The target is an ABM domain-containing protein: MNNIYVTMAVLKAKEGKREKLLEELLKLIDPTRSEDGCLEYILFENKTENNTFYMREAFKDLNAFKMHGATTHFKNFAVQIDELMSEPIQLIELAQVSH

The starting binder is a nanobody: EVQLVESGGGLVQPGGSLRLSCAASGFTLDDYAMAWYRQAPGKGRELVAGIILIWYTYYADSVKGRFTISRDNAKNTLYLQMNSLRPEDTAVYYCAAANSLVSWEVSSFDYWGQGTLVTVSS

Here is the predicted structure of the unmutated complex.
Amino acid sequence: MNNIYVTMAVLKAKEGKREKLLEELLKLIDPTRSEDGCLEYILFENKTENNTFYMREAFKDLNAFKMHGATTHFKNFAVQIDELMSEPIQLIELAQVSH
Amino acid sequence: EVQLVESGGGLVQPGGSLRLSCAASGFTLDDYAMAWYRQAPGKGRELVAGIILIWYTYYADSVKGRFTISRDNAKNTLYLQMNSLRPEDTAVYYCAAANSLVSWEVSSFDYWGQGTLVTVSS
Repeated sequence: MNNIYVTMAVLKAKEGKREKLLEELLKLIDPTRSEDGCLEYILFENKTENNTFYMREAFKDLNAFKMHGATTHFKNFAVQIDELMSEPIQLIELAQVSH
Repeated sequence: EVQLVESGGGLVQPGGSLRLSCAASGFTLDDYAMAWYRQAPGKGRELVAGIILIWYTYYADSVKGRFTISRDNAKNTLYLQMNSLRPEDTAVYYCAAANSLVSWEVSSFDYWGQGTLVTVSS
């Protein structure tokens, strides 16, 4: 019933790589939203820390999230992480407390 | 009960190889961020390699190209293949799991194994 898998992904760009990271993250939006199990996929940037982005994500269940990780569009992004990001992706798992 | 048990450590000469295993029980590996940390004498724990987002792998610069992290979901086991070992790789190696698919900080890992000693010496 309430098996929705919700995360906030934190993505921090290397110095000089903000625009390229943003470009690559924007490429993920439409393909990810088209995945059968994707309920929400929204990109934000931290207003006071220009190199930090957040992706608010919701999937039907954990399996749908695992399937997202196996998509070609996500794998194409993932191979660039070492070049673009100063840290590994941080995922914060969230529980919805309002409805 | 969640448990992580490392094995495969030992004494090896420089240039040699070892494969570390981390057997997990009480949970399914691919529901968690998994990592190998190491701690050399007199130093803090440092991240060696990790798997997050089910399949995304990360390696510390000092081990890239020499170490490979992997998992076998059927055996619920995480591996670290260590090739071209150097004396500076000498450490106790720990398997760790975060209670989510996220985070590389030591404080974010909820479950730890007891560690397995790797000694690289001639």

The site combines a helical face of the target, including L62, F65, K66, G69 and F74, with a loop and strand running from P88 to E93. Numbering is sequential along each chain and follows no antibody scheme. Mutations are always in the nanobody, and each round is compared with the reference, the best design so far. Nothing here is measured: structures and outcomes alike are computational predictions.

## Round 1

In the starting nanobody, I52 in CDR2 grazes target I89, and L101 in CDR3 grazes target L91. Does the modelled I52->L + L101->S variant still hold on as well as before?

Yes, and it is predicted to hold better, becoming the reference. L52 packs against target I89 and L91, while S101 hydrogen-bonds to the backbone of target E93. Either gain could outweigh the contacts that binder L53 and W55 lose.

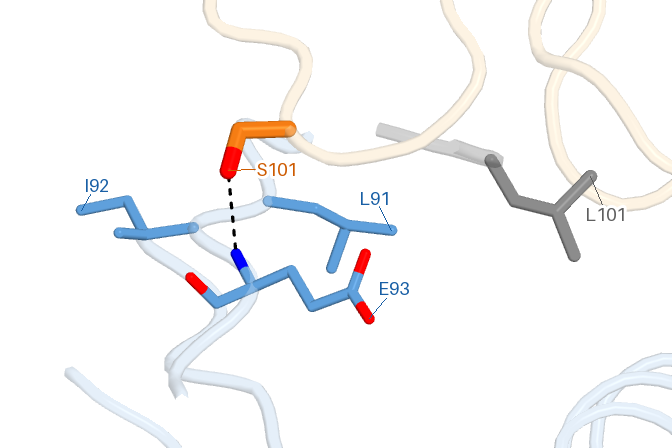
L101->S, with the old side chain in gray, the new one in orange, and target L91, I92 and E93 in blue. The close-ups each come from a single predicted structure, whose polar contacts are dashed; the description keeps to bonds found in a majority of the models.

## Round 2

Binder Y58 in CDR2 rests on target P88. Could Y58->L weaken the predicted interaction?

Yes, it likely does. No reliable pose emerges, but aromatic rings often stack well on proline, and leucine may be a poor substitute for that flat surface.

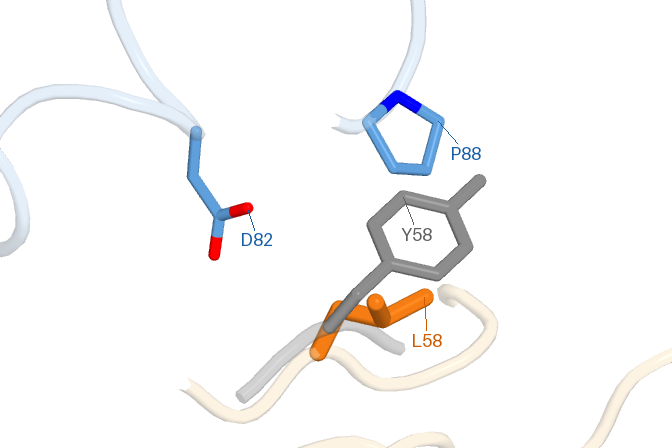
Y58->L beside target D82 and P88.

## Round 3

Binder L52 touches target I89 and L91, while W55 in CDR2 lies against target K66, G69 and A70. Would L52->T + W55->F be predicted to bind more weakly than the reference, or more strongly?

Far more weakly, most likely. The complex cannot be modelled with confidence. Both mutations shrink a hydrophobic side chain, so either could be responsible.

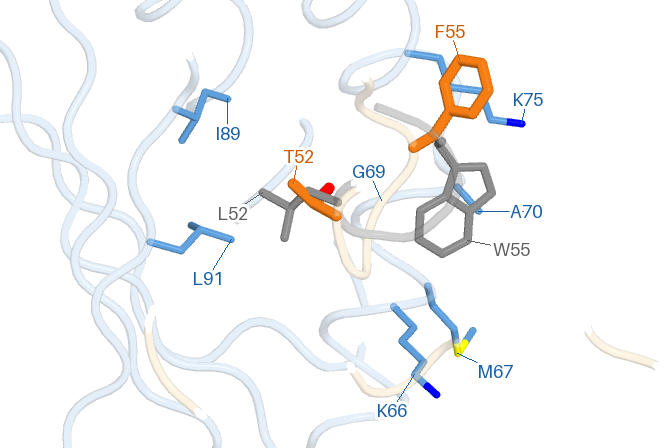
L52->T + W55->F with target K66, G69, A70, I89 and L91.

## Round 4

Binder D31 in CDR1 forms a salt bridge with target K66, and S101 bonds to the target's E93 backbone. Is D31->E + S101->R expected to hold on as well as before?

No, it is predicted to hold far less well, and its placement is uncertain. Glutamate keeps the charge but changes the reach, while arginine may be too bulky beside the strand.

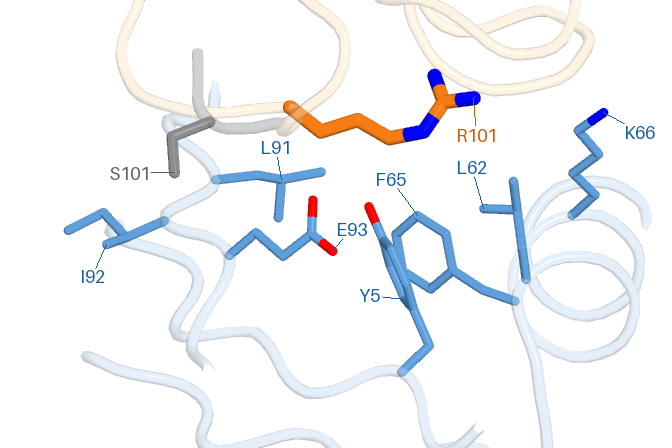
S101->R near target L91, I92 and E93.

## Round 5

The reference still sets its Y58 ring against target P88. Could Y58->K weaken the computed interaction?

Yes, it likely weakens it greatly. There is no dependable pose to inspect, but lysine removes the ring and adds a charge, which may explain why it fares worse than leucine.

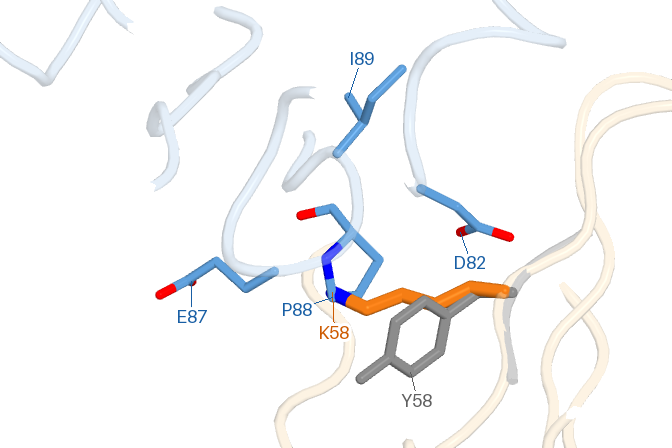
Y58->K near target D82, E87, P88 and I89.

## Round 6

Binder D30 in CDR1 only brushes target K66, while W55 covers target K66, G69 and A70. Would D30->H + W55->Q be expected to bind more weakly or more strongly?

Much more weakly, most likely, with no clear binding geometry. Losing a negative charge near the lysine could matter, as could losing the tryptophan's broad surface in this reference.

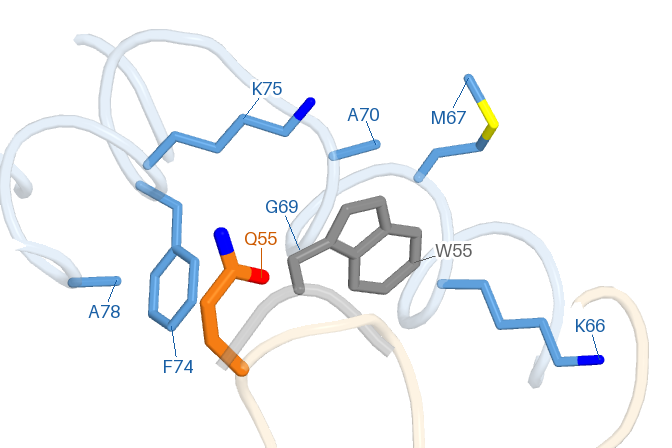
W55->Q beside target K66, G69 and A70.

## Round 7

Binder L52 meets target I89 and L91, and Y58 meets the adjacent target P88. Does L52->T + Y58->H keep the same computed hold?

No, the predicted hold is far weaker, and no trustworthy pose results. Both replacements are smaller and more polar, which probably suits this nonpolar stretch poorly.

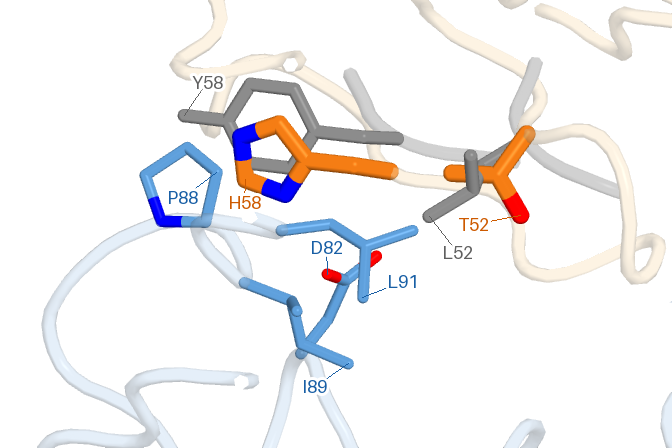
L52->T + Y58->H with target P88, I89 and L91.

## Round 8

Binder L53 in CDR2 leans on target F65. Could L53->I weaken the modelled interaction?

Unlikely; it is predicted to strengthen it greatly, and this variant becomes the reference. I53 still touches F65, but neighbouring binder I54 now packs against target F65, G69 and F74, while W55 stops packing against G69. Branching closer to the backbone may reposition the loop so that I54 fits the helical face.

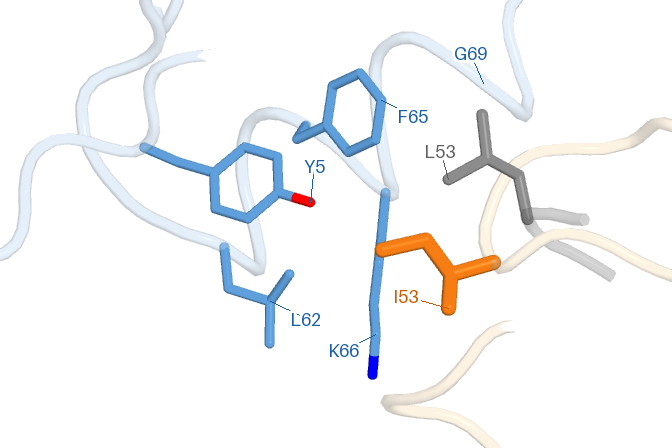
L53->I near target L62, F65 and G69.

## Round 9

Binder D31 touches target L62 and pairs with K66. Binder W55 now lies against target K75, A78 and V79, with a backbone hydrogen bond to G69. Would D31->Y + W55->L be predicted to bind more weakly or more strongly?

More weakly, most likely. Y31 touches target L62, N63 and K66 and hydrogen-bonds to N63, while L55 finds no lasting contact. The tyrosine's gains apparently fail to repay the lost salt bridge, the lost tryptophan contacts, or both.

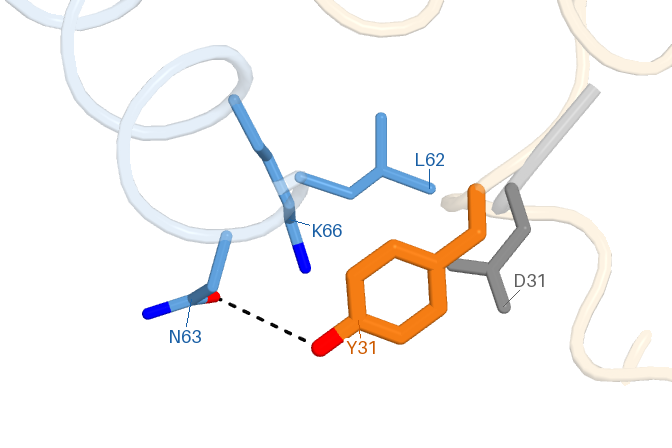
D31->Y beside target L62, N63 and K66.

## Round 10

Binder W55 retains its contacts with target G69, K75, A78 and V79, while S103 in CDR3 just reaches target Q90. Is W55->D + S103->N expected to hold on as well as before?

Yes, and even better in the prediction, so both mutations enter the reference. D55 has no stable partner, but N103 packs against Q90 and binder Y56 gains target F74. The tryptophan seems dispensable here, though neither mutation can take the credit alone.

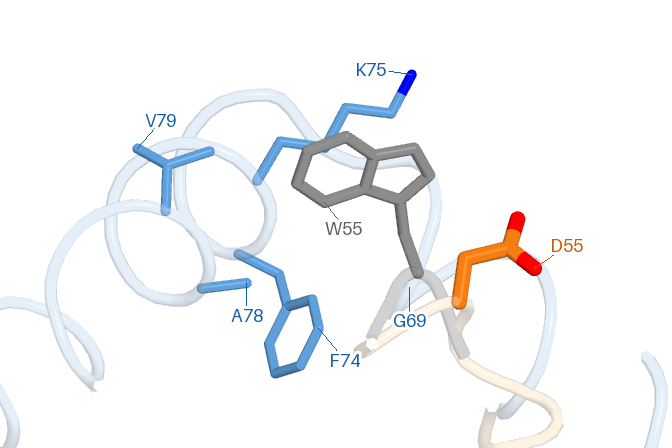
W55->D with target G69, K75, A78 and V79.

## Round 11

Binder L52 sits against target I89 and L91, and I53 against target L62 and F65. Could L52->H + I53->V weaken the predicted interaction?

Yes, it likely weakens it sharply. H52 keeps L91 and hydrogen-bonds to the I89 backbone, V53 shifts to target K66, and framework K64 of the binder pairs with target D82. These polar gains appear to be a poor trade for hydrophobic packing.

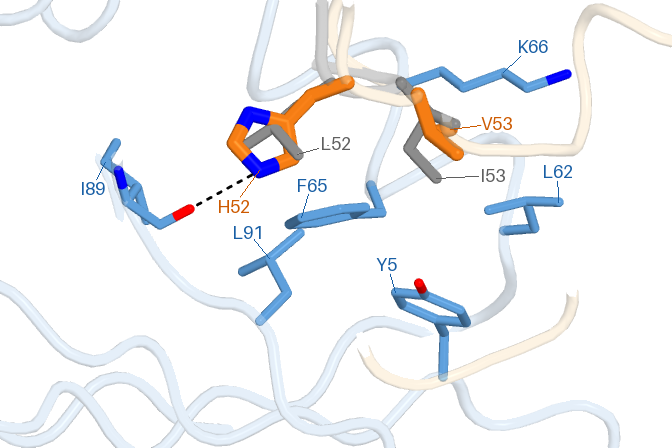
L52->H + I53->V among target L62, F65, K66, I89 and L91.

## Round 12

Binder I53 touches target L62 and F65, and N103 touches target Q90. Would I53->P + N103->T be expected to bind more weakly or more strongly?

More strongly, most likely, and the pair joins the reference. T103 keeps Q90, while P53 only skims target F65 and K66, so the contacts do not explain the gain. Proline may stiffen CDR2 in a useful shape.

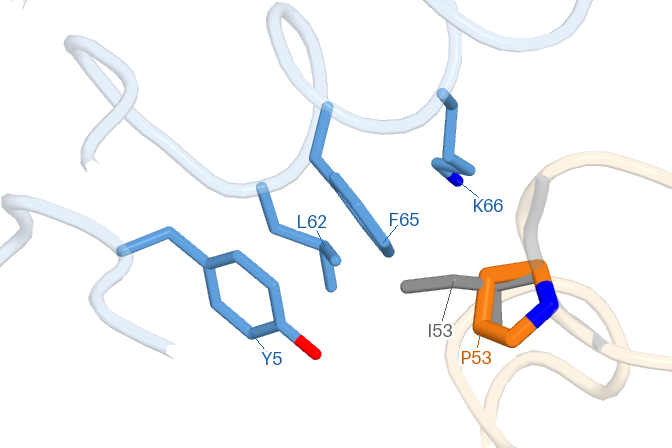
I53->P near target L62, F65 and K66.

## Round 13

Binder D31 touches target L62 and pairs with K66, while I54 nestles against target F65, G69 and F74. Does the modelled D31->I + I54->M variant hold on equally well?

No, it is expected to hold far less well. I31 keeps L62 but cannot form the salt bridge, and M54 keeps both phenylalanines but loses G69. Either loss could contribute.

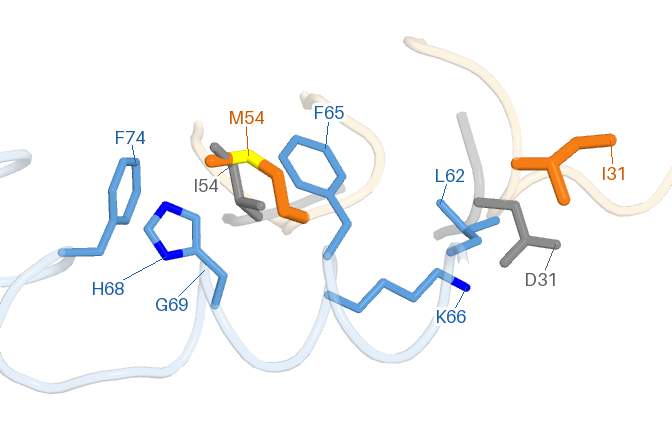
D31->I + I54->M with target L62, F65, K66, G69 and F74.

## Round 14

Binder I54 covers target F65, G69 and F74, and S100 in CDR3 rests against target E93. Could I54->P + S100->T weaken the computed interaction?

Yes, likely by a wide margin. P54 keeps the same partners, while T100 only brushes target L91 and E93. Among other shifts, binder Y56 trades target P88 for F77. A second consecutive proline may distort CDR2, though the threonine could also be responsible.

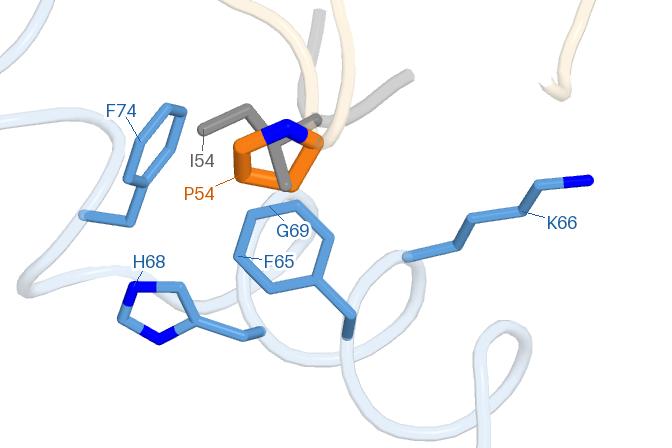
I54->P beside target F65, G69 and F74.

## Round 15

Binder D31 again meets target L62 and K66, and I54 meets target F65, G69 and F74. Would D31->R + I54->W be predicted to bind more weakly or more strongly?

Far more weakly, most likely. R31 forms its salt bridge with target E93 instead of K66, and W54 adds target L91. However, binder L52 loses target I89 and Y56 loses target F74 and P88, suggesting that the large ring displaces its neighbours.

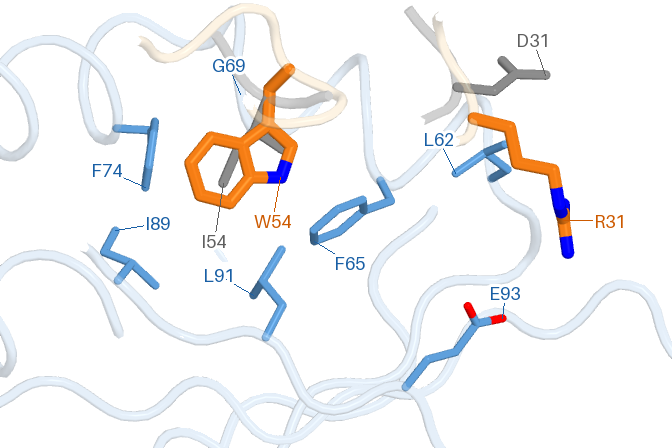
D31->R + I54->W with target L62, F65, F74, L91 and E93.

## Round 16

Binder I54 occupies the same patch, while N99 in CDR3 lightly touches target E93. Is I54->E + N99->D predicted to hold on as well as before?

No, the computed hold is much weaker, although both positions keep their partners. Charge is a plausible cause: E54 puts a carboxylate against nonpolar rings, and D99 puts one near an acidic side chain.

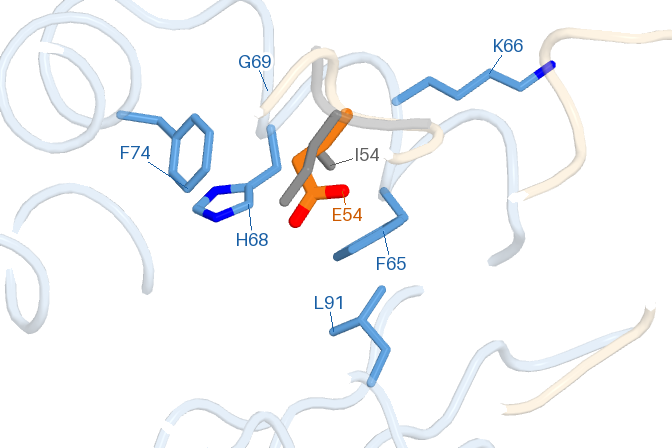
I54->E near target F65, G69 and F74.

## Round 17

Binder S101 touches target I92 and bonds to the E93 backbone. Its neighbour V102 packs against target L91, and their backbones share a hydrogen bond. Could S101->D + V102->T weaken the predicted interaction?

Yes, it likely does. The hydrogen bonds survive, but T102 no longer packs against L91, and binder T103 loses target Q90. The strand seems to need side-chain packing too, and D101 may also be repelled by E93.

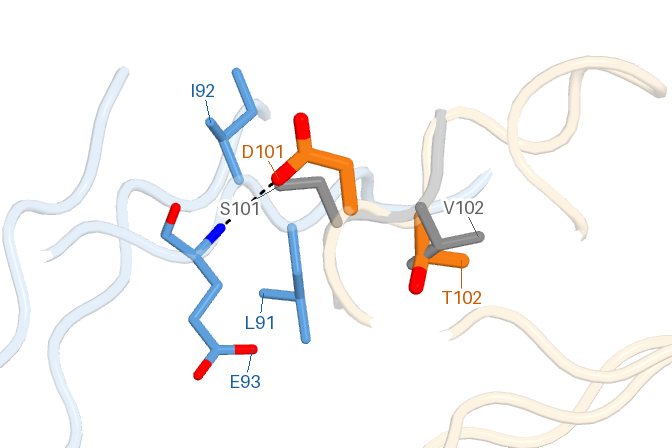
S101->D + V102->T along target L91, I92 and E93.

## Round 18

Binder L52 lies against target I89 and L91, while S101 engages target I92 and E93. Would L52->S + S101->I be expected to bind more weakly or more strongly?

Much more weakly, most likely, with no convincing pose. Serine at 52 probably gives up hydrophobic packing, and isoleucine at 101 brings bulk without a hydroxyl for hydrogen bonding.

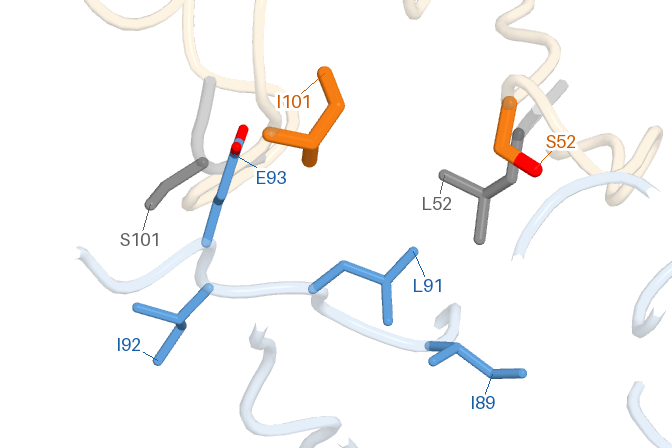
L52->S + S101->I with target I89, L91, I92 and E93.

## What the target asks of a binder

The best design is the reference from round 12: EVQLVESGGGLVQPGGSLRLSCAASGFTLDDYAMAWYRQAPGKGRELVAGILPIDYTYYADSVKGRFTISRDNAKNTLYLQMNSLRPEDTAVYYCAAANSSVTWEVSSFDYWGQGTLVTVSS

It carries I52->L + L53->P + W55->D + L101->S + S103->T relative to the start. It is predicted to bind far better, and its interface is modelled with confidence.

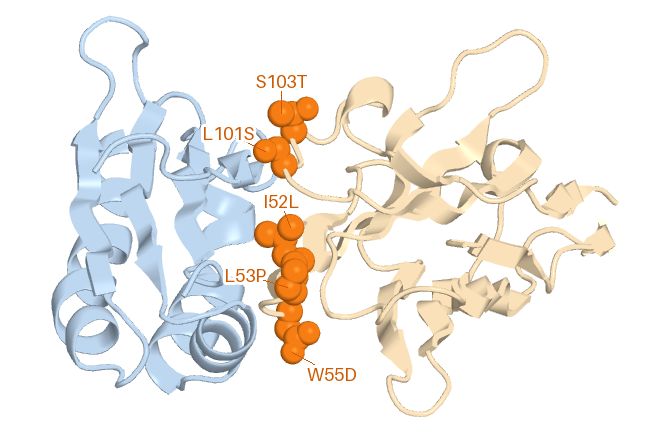
The final complex, with the target in pale blue, the binder in pale orange, and side chains that differ from the start as orange spheres.

The predictions favor a closely fitted hydrophobic CDR2: leucine at 52 against target I89 and L91, isoleucine at 54 against target F65, G69 and F74, and tyrosine at 58 over target P88. Binder Y56 spans the helical face and the loop, though it is never varied. Position 53 seems to matter through loop shape, with isoleucine or proline serving well, and position 55 need not touch the target.

Around that core, they favor aspartates at binder 30 and 31 facing target K66. CDR3 follows the target's strand, with a small polar serine at 101 bonding to the E93 backbone, a nonpolar valine at 102 against L91, and threonine or asparagine at 103 on Q90. Binder W104 adds packing against target P88 and a hydrogen bond to the I89 backbone.

The predictions disfavor leucine or lysine at binder 58. Less certainly, because these mutations come in pairs, they also disfavor polar residues at 52, replacing D31, changing the shape or charge of I54, and adding bulk at 101 or acidic side chains near target E93.